# Substitutions in an antibody Fv modelled against prephenate dehydrogenase

The starting design is an antibody Fv that sits against a mostly helical surface of prephenate dehydrogenase from Alteromonadaceae. All structures and binding effects described here are computed, so they are plausible estimates rather than measurements.

Target: MQAVHAQLQETIQALYRKAVDADNKLDQLQQAQQGKFTAVFSTDSGFRSKSKRFTPYVQEIAEDWQQLKEMDEEEAKTALPQLVAKLQLALETVTRFQQSLK

Starting design: VH: QVQLVQSGAEVKKPGASVKVSCKASGYSFFTNAMHWVRQAPGQGLEWMGRILTRTGLTKYAPRLQDRVTMTRDTSTSTVYMELSSLRSEDTAVYYCARVAVSASSSDHGLAYWGQGTTVTVSS VL: DVVMTQSPLSLPVTLGQPASISCKSSQSLLDSDGNNLLNWFQQRPGQSPRRLIYKASTRDSGVPDRFSGSGSGTDFTLKISRVEAEDVGVYYCMQSFTTRFTFGQGTRLEIK

Folding the sequences together gives this model.
Amino acid sequence: MQAVHAQLQETIQALYRKAVDADNKLDQLQQAQQGKFTAVFSTDSGFRSKSKRFTPYVQEIAEDWQQLKEMDEEEAKTALPQLVAKLQLALETVTRFQQSLK
Amino acid sequence: QVQLVQSGAEVKKPGASVKVSCKASGYSFFTNAMHWVRQAPGQGLEWMGRILTRTGLTKYAPRLQDRVTMTRDTSTSTVYMELSSLRSEDTAVYYCARVAVSASSSDHGLAYWGQGTTVTVSS
Amino acid sequence: DVVMTQSPLSLPVTLGQPASISCKSSQSLLDSDGNNLLNWFQQRPGQSPRRLIYKASTRDSGVPDRFSGSGSGTDFTLKISRVEAEDVGVYYCMQSFTTRFTFGQGTRLEIK
């Protein structure tokens, strides 16, 4: 579990930096009223947050990780797949967004 | 800052159930587990169990696991502890307390405590 | 479950004198990072418990430096270098090494 937590920490920190940059660009697009902006992820995405910005979703991932550290090994095995899936989805989505801006 | 505000005192008869609430504020409800600790009059502290507020997963003290249920309501940032089949020895002050785990420390202790809820079980 | 044993259970002290409370665990509380997951709490009459020490020796925020914790593995000590009137209450050790926390019996500190 220690190695998993170290990897999660690194990945979450990297994702947070990407999300901040992406949110600044999202804010510019929303001010210019380019397209219609609703929540970044749908209600069936596994996220409890609902936001037009990326950073609230990264904050949710960080919160999930904090509670994972309070779990025993049996509990952690059950919870870890959902956390990894949310992390992967957020990272992929932020990356696609940034690539779409040329 | 962090505040844990519990529901008010209760008087119950043996065999009944009690449900104590603990409303959290000043932090993200999903960040840390919530624990329950009770103290009978003139006695020490007894850990009852904890709930992981994100998932709802629980761990209970073996002495109480047949009678205690912990739940949470994520929409109101509230944790509940229900104790069934009450006996006179369940008369106690019931505390909720939050774990202080941080990313860089192994601080798993109970840094924040509610004000306590007195439950009296008498015939 | 981990058994926590405190001594003494009653500790009368003279104002200004030192006090020492022992806590022993039935198993080591030392984690793989080298931290001892042992906590000390103070409960003043009529109040909720207040954490004093975590990780055996780290004072919590706002705790006076006359309180110190020491020990490792299974043997731990809380010391008060000079007892003040406000220190009256019951002191508990608690292990947070396992997911099922357990408390010591408590030590009642009184001014004689």
């Amino acid at each position: 579990m220690q190695a998993v937590h170290a990897q999660l920490q690194e990945t979450i920190q990297a994702l947070y930096r990407k999300a901040v940059d992406a949110d600044n660009k999202l804010d510019q697009l929303q001010q210019a009223q380019q397209g219609k902006f609703t929540a970044v992820f749908s209600t069936d995405s596994g996220f409890r947050s609902k936001s037009k910005r990326f950073t609230p979703y990264v904050q949710e991932i960080a919160e999930d990780w904090q509670q994972l550290k309070e779990m025993d090994e049996e509990e952690a095995k059950t919870a870890l797949p959902q956390l990894v899936a949310k992390l992967q989805l957020a990272l992929e989505t932020v990356t696609r967004f940034q690539q779409s801006l040329k | 800052q962090v505040q844990l505000v519990q529901s008010g005192a209760e008087v119950k008869k043996p065999g009944a159930s009690v449900k104590v609430s603990c409303k959290a504020s000043g932090y993200s409800f999903f960040t840390n587990a919530m624990h329950w600790v009770r103290q009978a009059p003139g006695q020490g502290l007894e850990w009852m169990g904890r709930i992981l507020t994100r998932t709802g997963l629980t761990k209970y003290a073996p002495r109480l696991q047949d009678r205690v249920t912990m739940t949470r309501d994520t929409s109101t940032s509230t944790v509940y502890m229900e104790l069934s089949s009450l006996r006179s020895e369940d008369t106690a002050v019931y505390y909720c307390a939050r774990v202080a785990v941080s990313a860089s420390s192994s601080d798993h202790g109970l840094a924040y405590w509610g004000q306590g809820t007195t439950v009296t079980v008498s015939s | 479950d981990v058994v926590m044993t405190q001594s003494p259970l009653s500790l009368p002290v003279t104002l200004g004198q030192p006090a020492s409370i022992s806590c022993k665990s039935s198993q080591s509380l030392l984690d793989s990072d080298g931290n001892n997951l042992l906590n000390w709490f103070q409960q003043r009459p009529g109040q909720s418990p207040r954490r004093l020490i975590y990780k055996a020796s780290t004072r919590d925020s706002g705790v006076p430096d006359r309180f110190s914790g020491s020990g490792s593995g299974t043997d731990f000590t809380l010391k008060i270098s000079r007892v003040e009137a406000e220190d009256v209450g019951v002191y508990y050790c608690m292990q947070s090494f396992t997911t099922r926390f357990t408390f010591g019996q408590g030590t009642r500190l009184e001014i004689k």

Numbering is sequential along each chain and follows no antibody scheme. The heavy-chain loops CDR-H1 and CDR-H2 hydrogen-bond to target Q67 and E70, while heavy-chain R50, R54 and K59 form salt bridges with target E75, D64 and D72, respectively. Light-chain S32 and D33 reach target Q2. This design is the first reference, and a variant replaces the reference only by improving on it.

## Heavy-chain F29→L

With F29→L in CDR-H1, predicted affinity is lower. The phenylalanine only grazes target Q67, yet the variant cannot be placed reliably. Contacts do not explain this, though the ring may support the loop's shape.

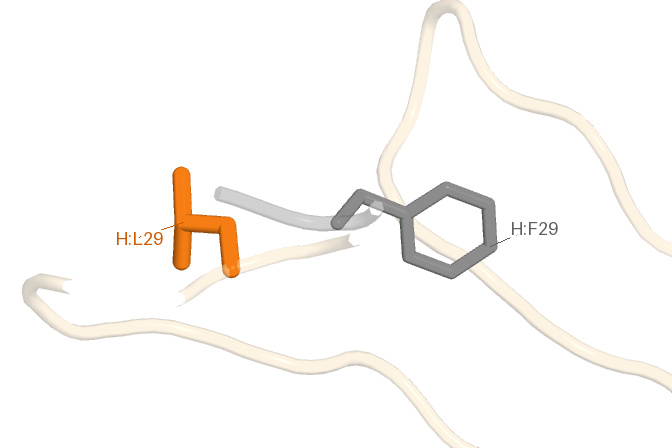
Heavy-chain F29→L overlaid on the reference pose, with the old side chain gray and the new one orange; target residues, blue in other close-ups, are too distant to appear. Here and below, any dashes link polar atoms that lie close in one sampled model; the text counts only contacts that most of the models share.

## Heavy-chain N32→A

N32→A leaves predicted affinity about the same. This CDR-H1 position gives up hydrogen bonds to target Q67 and E70, and contacts elsewhere with target Q66 and Q2 also disappear. The asparagine seems dispensable, but the reference is unchanged.

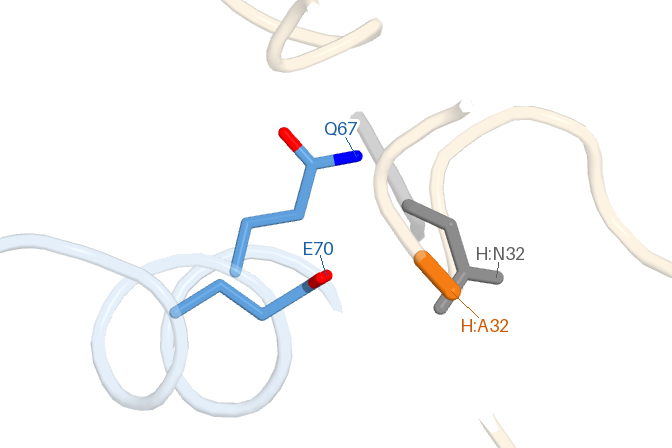
Heavy-chain N32→A with target Q67 and E70.

## Heavy-chain V99→F

V99→F in CDR-H3 is expected to hurt. Valine rests against target E70, whereas the variant has no dependable binding pose. An aromatic ring may be too large for this space.

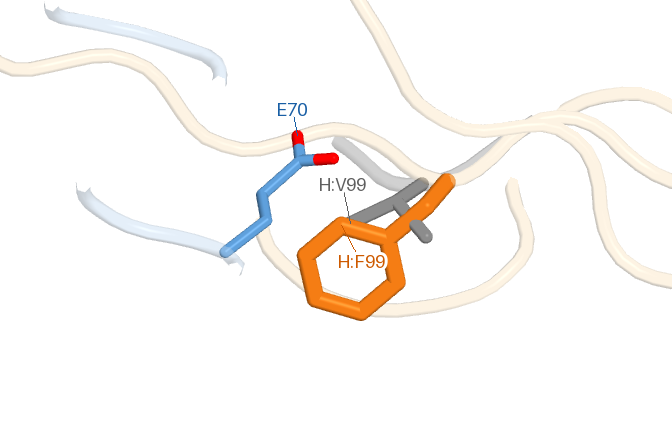
Heavy-chain V99→F beside target E70.

## Heavy-chain A33→D and light-chain S32→I

Together, heavy-chain A33→D and light-chain S32→I are strongly disfavored by the calculation. In the reference, the alanine backbone hydrogen-bonds to target E70 and the serine to target Q2; the variant's placement is uncertain. Aspartate could repel the glutamate, and isoleucine lacks serine's hydroxyl, but their effects cannot be separated.

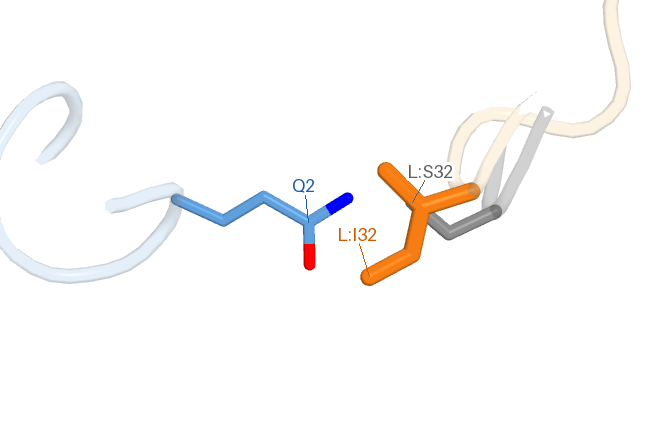
Light-chain S32→I overlaid on the reference pose, with target Q2.

## Heavy-chain T31→E

Predicted affinity holds steady with T31→E. Threonine lies against target Q66, while glutamate only skims that residue and its neighbors. New contacts from heavy-chain R50 to the target E70 backbone and from heavy-chain V101 to target K69 bring no net benefit.

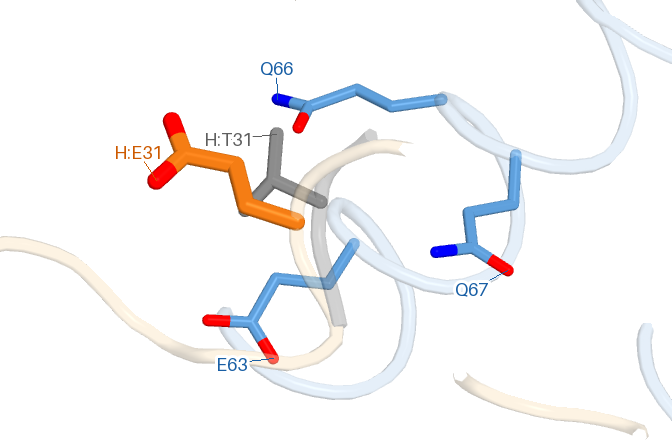
Heavy-chain T31→E with target E63, Q66 and Q67.

## Heavy-chain R50→D

R50→D in CDR-H2 is expected to reduce affinity sharply. Arginine forms a salt bridge with target E75, and the variant yields no reliable complex. Reversing the charge probably turns attraction into repulsion at this acidic patch.

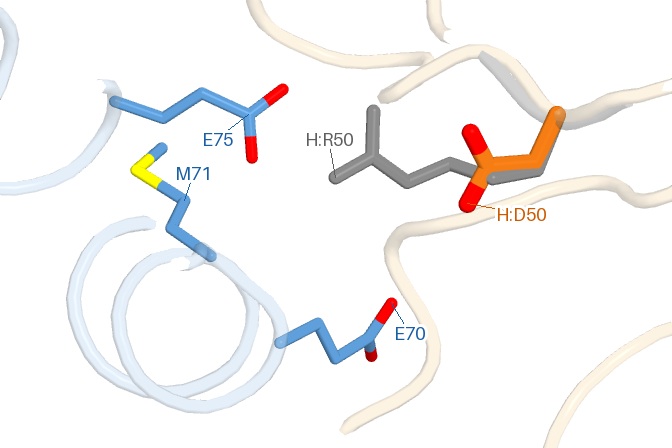
Heavy-chain R50→D overlaid on the reference pose, with target E70, M71 and E75.

## Heavy-chain T31→V

T31→V is neutral in the calculation. The side chain's contact shifts from target Q66 to E63, and heavy-chain R50 again reaches the target E70 backbone. Threonine, glutamate and valine fare alike, suggesting a permissive position, and threonine stays.

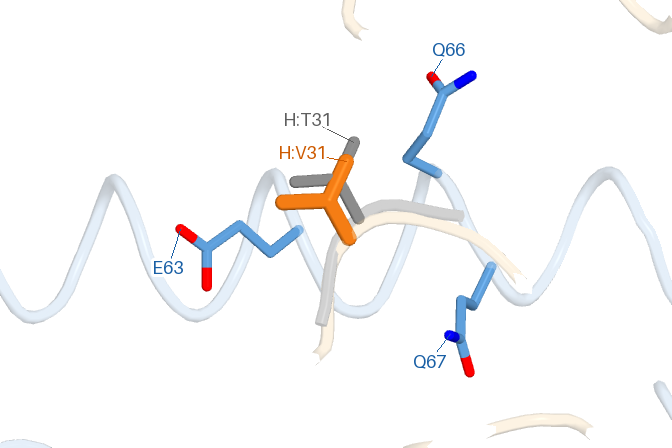
Heavy-chain T31→V with target E63, Q66 and Q67.

## Heavy-chain T55→L

With T55→L in CDR-H2, predicted affinity increases. Threonine only brushes target Q67 and M71, whereas the longer leucine reaches target A79, a nonpolar contact that may explain the gain. Heavy-chain R50 also adds a hydrogen bond to the target E70 backbone, while heavy-chain K59 loses contact with target E75. This variant becomes the reference.

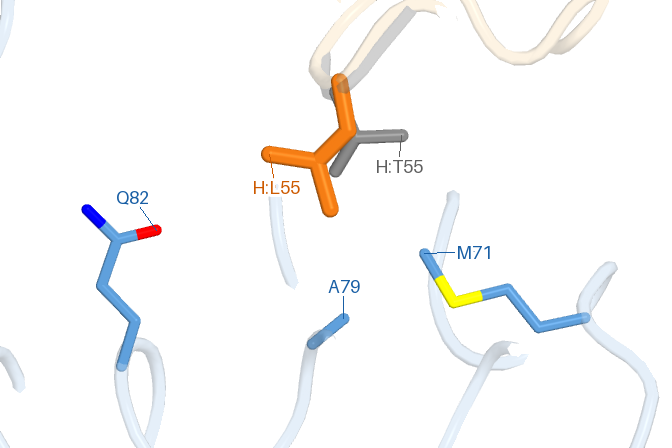
Heavy-chain T55→L with target M71, A79 and Q82.

## Heavy-chain R54→N

Predicted affinity is much higher with R54→N in CDR-H2. Arginine forms a salt bridge with target D64, but also brings its positive charge close to target R48 and K86. Neutral asparagine hydrogen-bonds to target D64, keeps the backbone bond to target Q67 and nestles against that glutamine.

Relief of repulsion plausibly outweighs the lost salt bridge, so a charged residue is best judged against all its neighbors. Nearby, heavy-chain N32 trades a bond to target Q67 for one to E70, and heavy-chain S28 loses its packing against target E63. The substitution is carried forward.

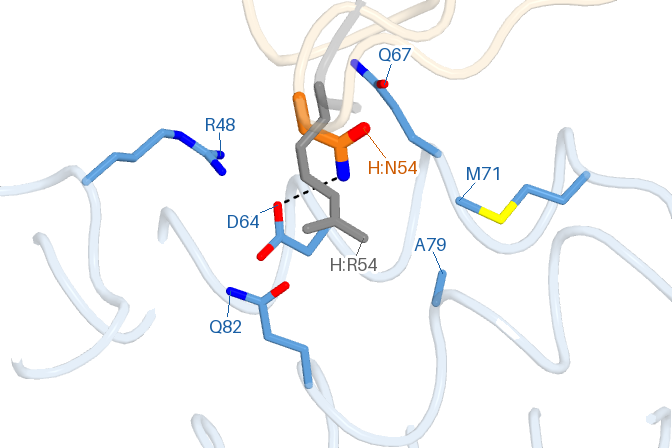
Heavy-chain R54→N with target R48, D64, Q67, M71, A79 and Q82.

## Heavy-chain N32→A and D107→P

Combining N32→A with D107→P is expected to enhance affinity. Alanine gives up a hydrogen bond to target E70. In CDR-H3, proline settles against target K69 and E70, where aspartate had no lasting contact. Heavy-chain V101 now meets target Q66, and heavy-chain S102 gains backbone hydrogen bonds to target Q66 and K69.

Proline may stiffen the loop in a useful shape while removing a negative charge near target E70. The earlier neutrality of N32→A fits this reading, although D107→P is not tested alone. Both substitutions enter the reference.

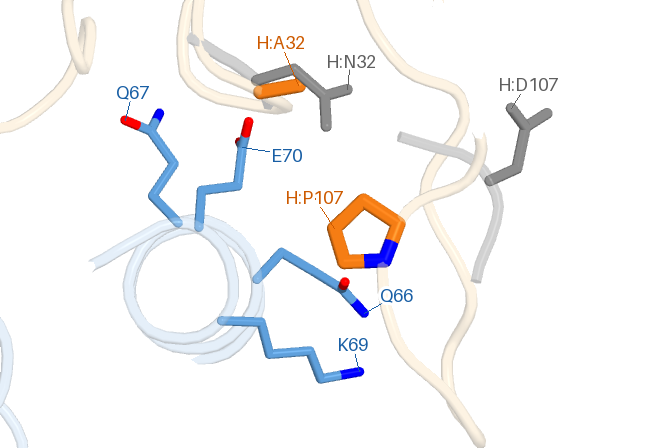
Heavy-chain N32→A and D107→P with target Q66, Q67, K69 and E70.

## Heavy-chain A32→L

Predicted affinity decreases with A32→L. Where alanine makes only glancing contact, leucine gains a backbone hydrogen bond to target Q67, and nearby packing increases. However, heavy-chain S102 and A103 lose their backbone bonds to target Q66, K69 and Q9. The added nonpolar bulk may displace CDR-H3, and alanine is retained.

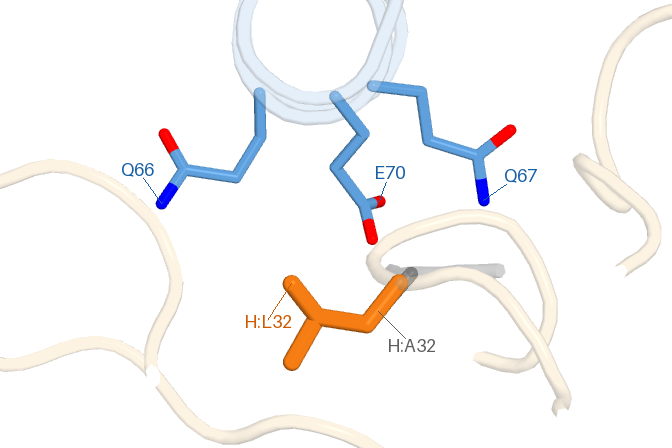
Heavy-chain A32→L with target Q66, Q67 and E70.

## Heavy-chain A103→R

A103→R in CDR-H3 makes little difference to predicted affinity. Alanine's backbone hydrogen bond to target Q9 is lost, and arginine lies only loosely beside target Q9, W65 and K69. That bond therefore seems to contribute little.

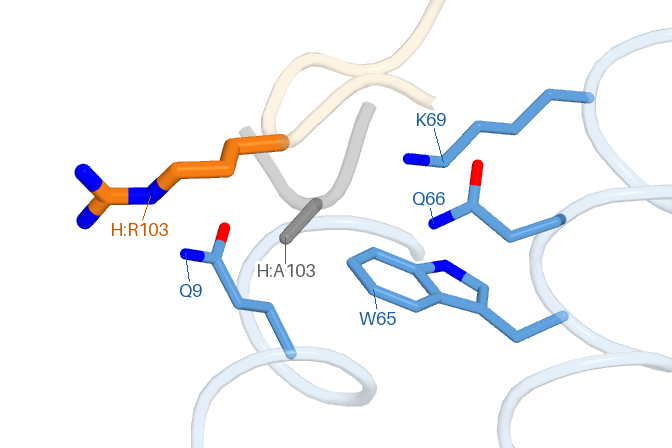
Heavy-chain A103→R with target Q9, W65, Q66 and K69.

## Heavy-chain V101→R

V101→R is expected neither to help nor to hurt. Both side chains lean on target Q66. Heavy-chain H35 and V99 gain contacts with target E70, the bond to target Q9 disappears, and a backbone bond to target K69 passes from heavy-chain S105 to S104. These changes appear to balance.

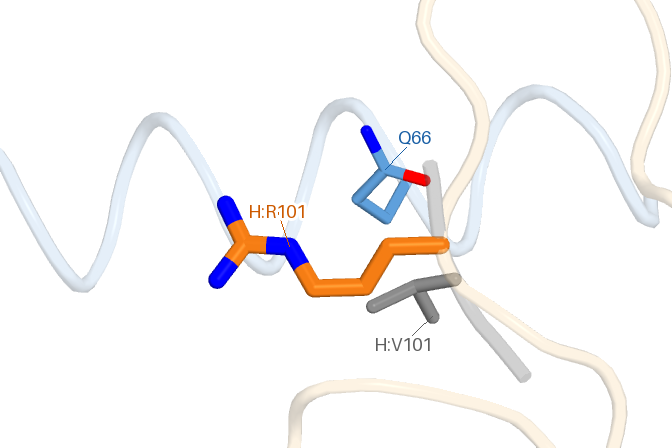
Heavy-chain V101→R beside target Q66.

## Heavy-chain A32→G and R50→E

With A32→G and R50→E together, predicted affinity is far lower. No trustworthy pose emerges once the arginine that binds target E75 and the E70 backbone is replaced. Charge repulsion would agree with the R50→D result, but glycine may also loosen CDR-H1, and neither substitution is isolated.

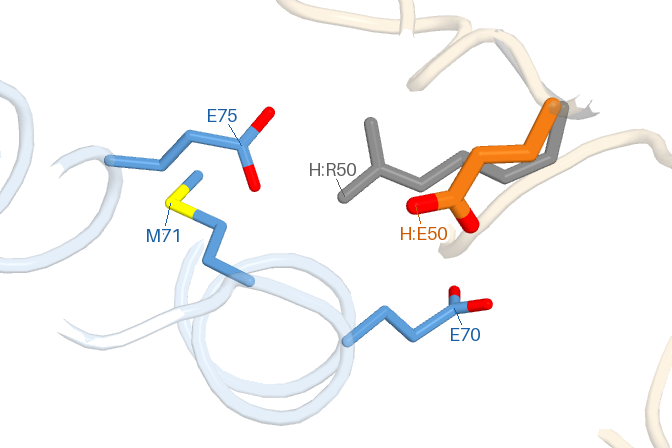
Heavy-chain R50→E overlaid on the reference pose, with target E70, M71 and E75.

## Heavy-chain R50→Y

R50→Y is disfavored by the calculation. Tyrosine preserves the hydrogen bond to the target E70 backbone, but replaces the salt bridge to target E75 with a hydrogen bond. The penalty is smaller than in the acidic variants, suggesting that this position prefers positive to neutral, and neutral to negative.

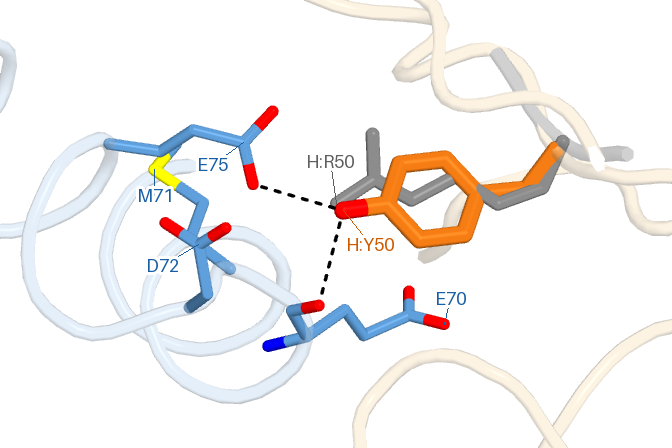
Heavy-chain R50→Y with target E70, M71, D72 and E75.

## Heavy-chain V101→R and A103→D

Pairing V101→R with A103→D leaves predicted affinity essentially unchanged. Arginine maintains the contact with target Q66, while aspartate lacks alanine's bond to target Q9. Other contacts shift much as with V101→R alone, and heavy-chain S105 now touches target H5. Position 103 appears to tolerate either charge.

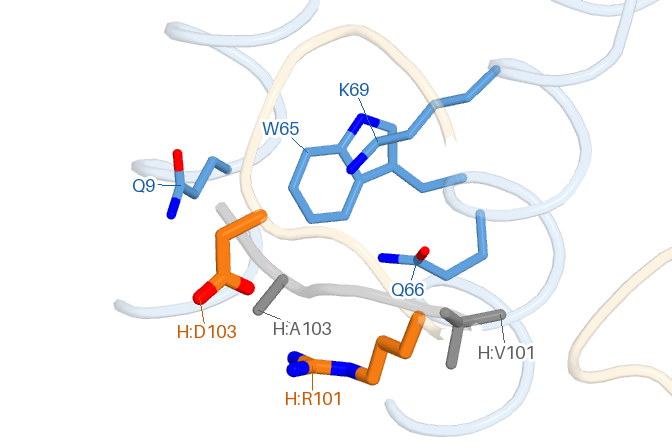
Heavy-chain V101→R and A103→D with target Q9, W65, Q66 and K69.

## Heavy-chain L52→M

The calculation shows no clear preference for L52→M in CDR-H2. Leucine contacts target M71, and methionine extends this to target Q67 and E70. Heavy-chain L55 and L57 also gain contact with target A79 and M71, respectively. Broader contact brings no advantage here, and leucine stays.

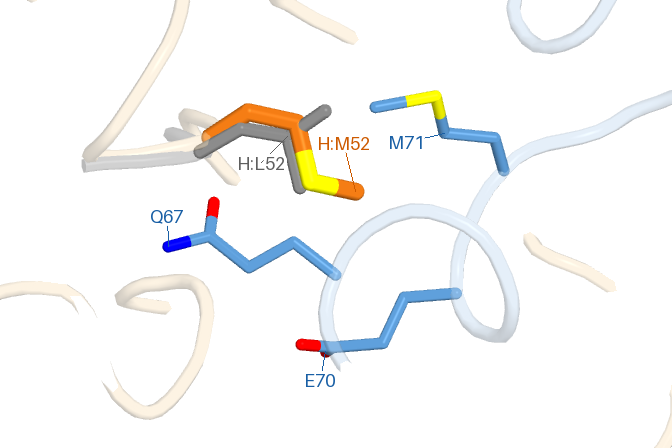
Heavy-chain L52→M with target Q67, E70 and M71.

## Light-chain D33→S and T99→S

Predicted affinity is similar with D33→S in CDR-L1 and T99→S in CDR-L3. Light-chain S33 keeps the hydrogen bond to target Q2, so a charge seems unnecessary there, and light-chain position 99 remains marginal beside target D72. Added heavy-chain contacts with target E70 and D72 do not change the outcome.

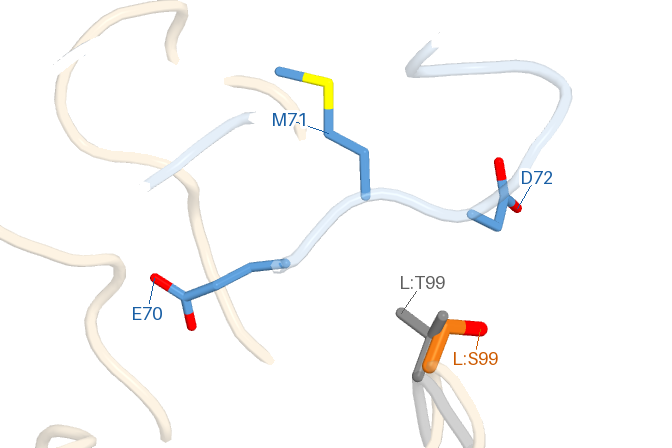
Light-chain T99→S with target E70, M71 and D72.

## The final design and what the target wants

The best design carries heavy-chain N32→A, R54→N, T55→L and D107→P. Its interface is modelled with confidence, and its predicted affinity is far higher than that of the starting design.

Final design: VH: QVQLVQSGAEVKKPGASVKVSCKASGYSFFTAAMHWVRQAPGQGLEWMGRILTNLGLTKYAPRLQDRVTMTRDTSTSTVYMELSSLRSEDTAVYYCARVAVSASSSPHGLAYWGQGTTVTVSS VL: DVVMTQSPLSLPVTLGQPASISCKSSQSLLDSDGNNLLNWFQQRPGQSPRRLIYKASTRDSGVPDRFSGSGSGTDFTLKISRVEAEDVGVYYCMQSFTTRFTFGQGTRLEIK

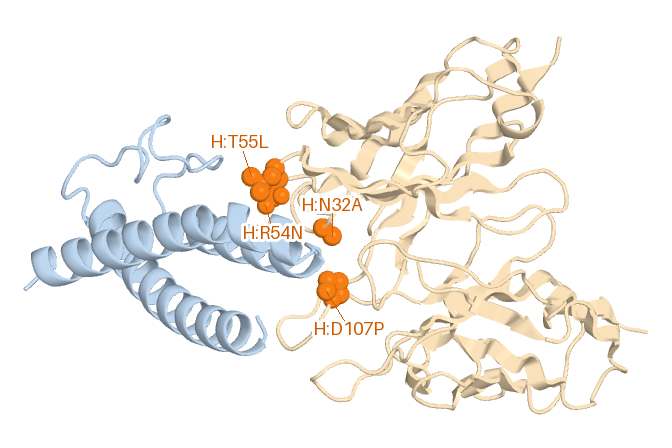
The final complex, with the target pale blue, the binder pale orange and side chains that differ from the start as orange spheres.

The predictions favor a heavy-chain interface centered on target E63 to E75, with charge matched locally. Heavy-chain position 50 prefers arginine opposite target E75, whereas position 54 does better with neutral asparagine, which binds target D64 without bringing a positive charge near target R48 and K86. Nonpolar side chains suit heavy-chain positions 52 and 55, near target M71 and A79.

Heavy-chain A32 with P107 is favored, alongside CDR-H3 backbone bonds to target Q66 and K69. Heavy-chain F30, A33 and T53 hold target Q67 and E70, and heavy-chain K59 pairs with target D72, though none of these binder residues is tested alone. Heavy-chain positions 31, 101 and 103 and light-chain positions 33 and 99 accept the alternatives tried.

In the heavy chain, the predictions argue against leucine at 29 or 32, phenylalanine at 99 and especially an acidic residue at 50. They also strongly disfavor combining heavy-chain D33 with light-chain I32.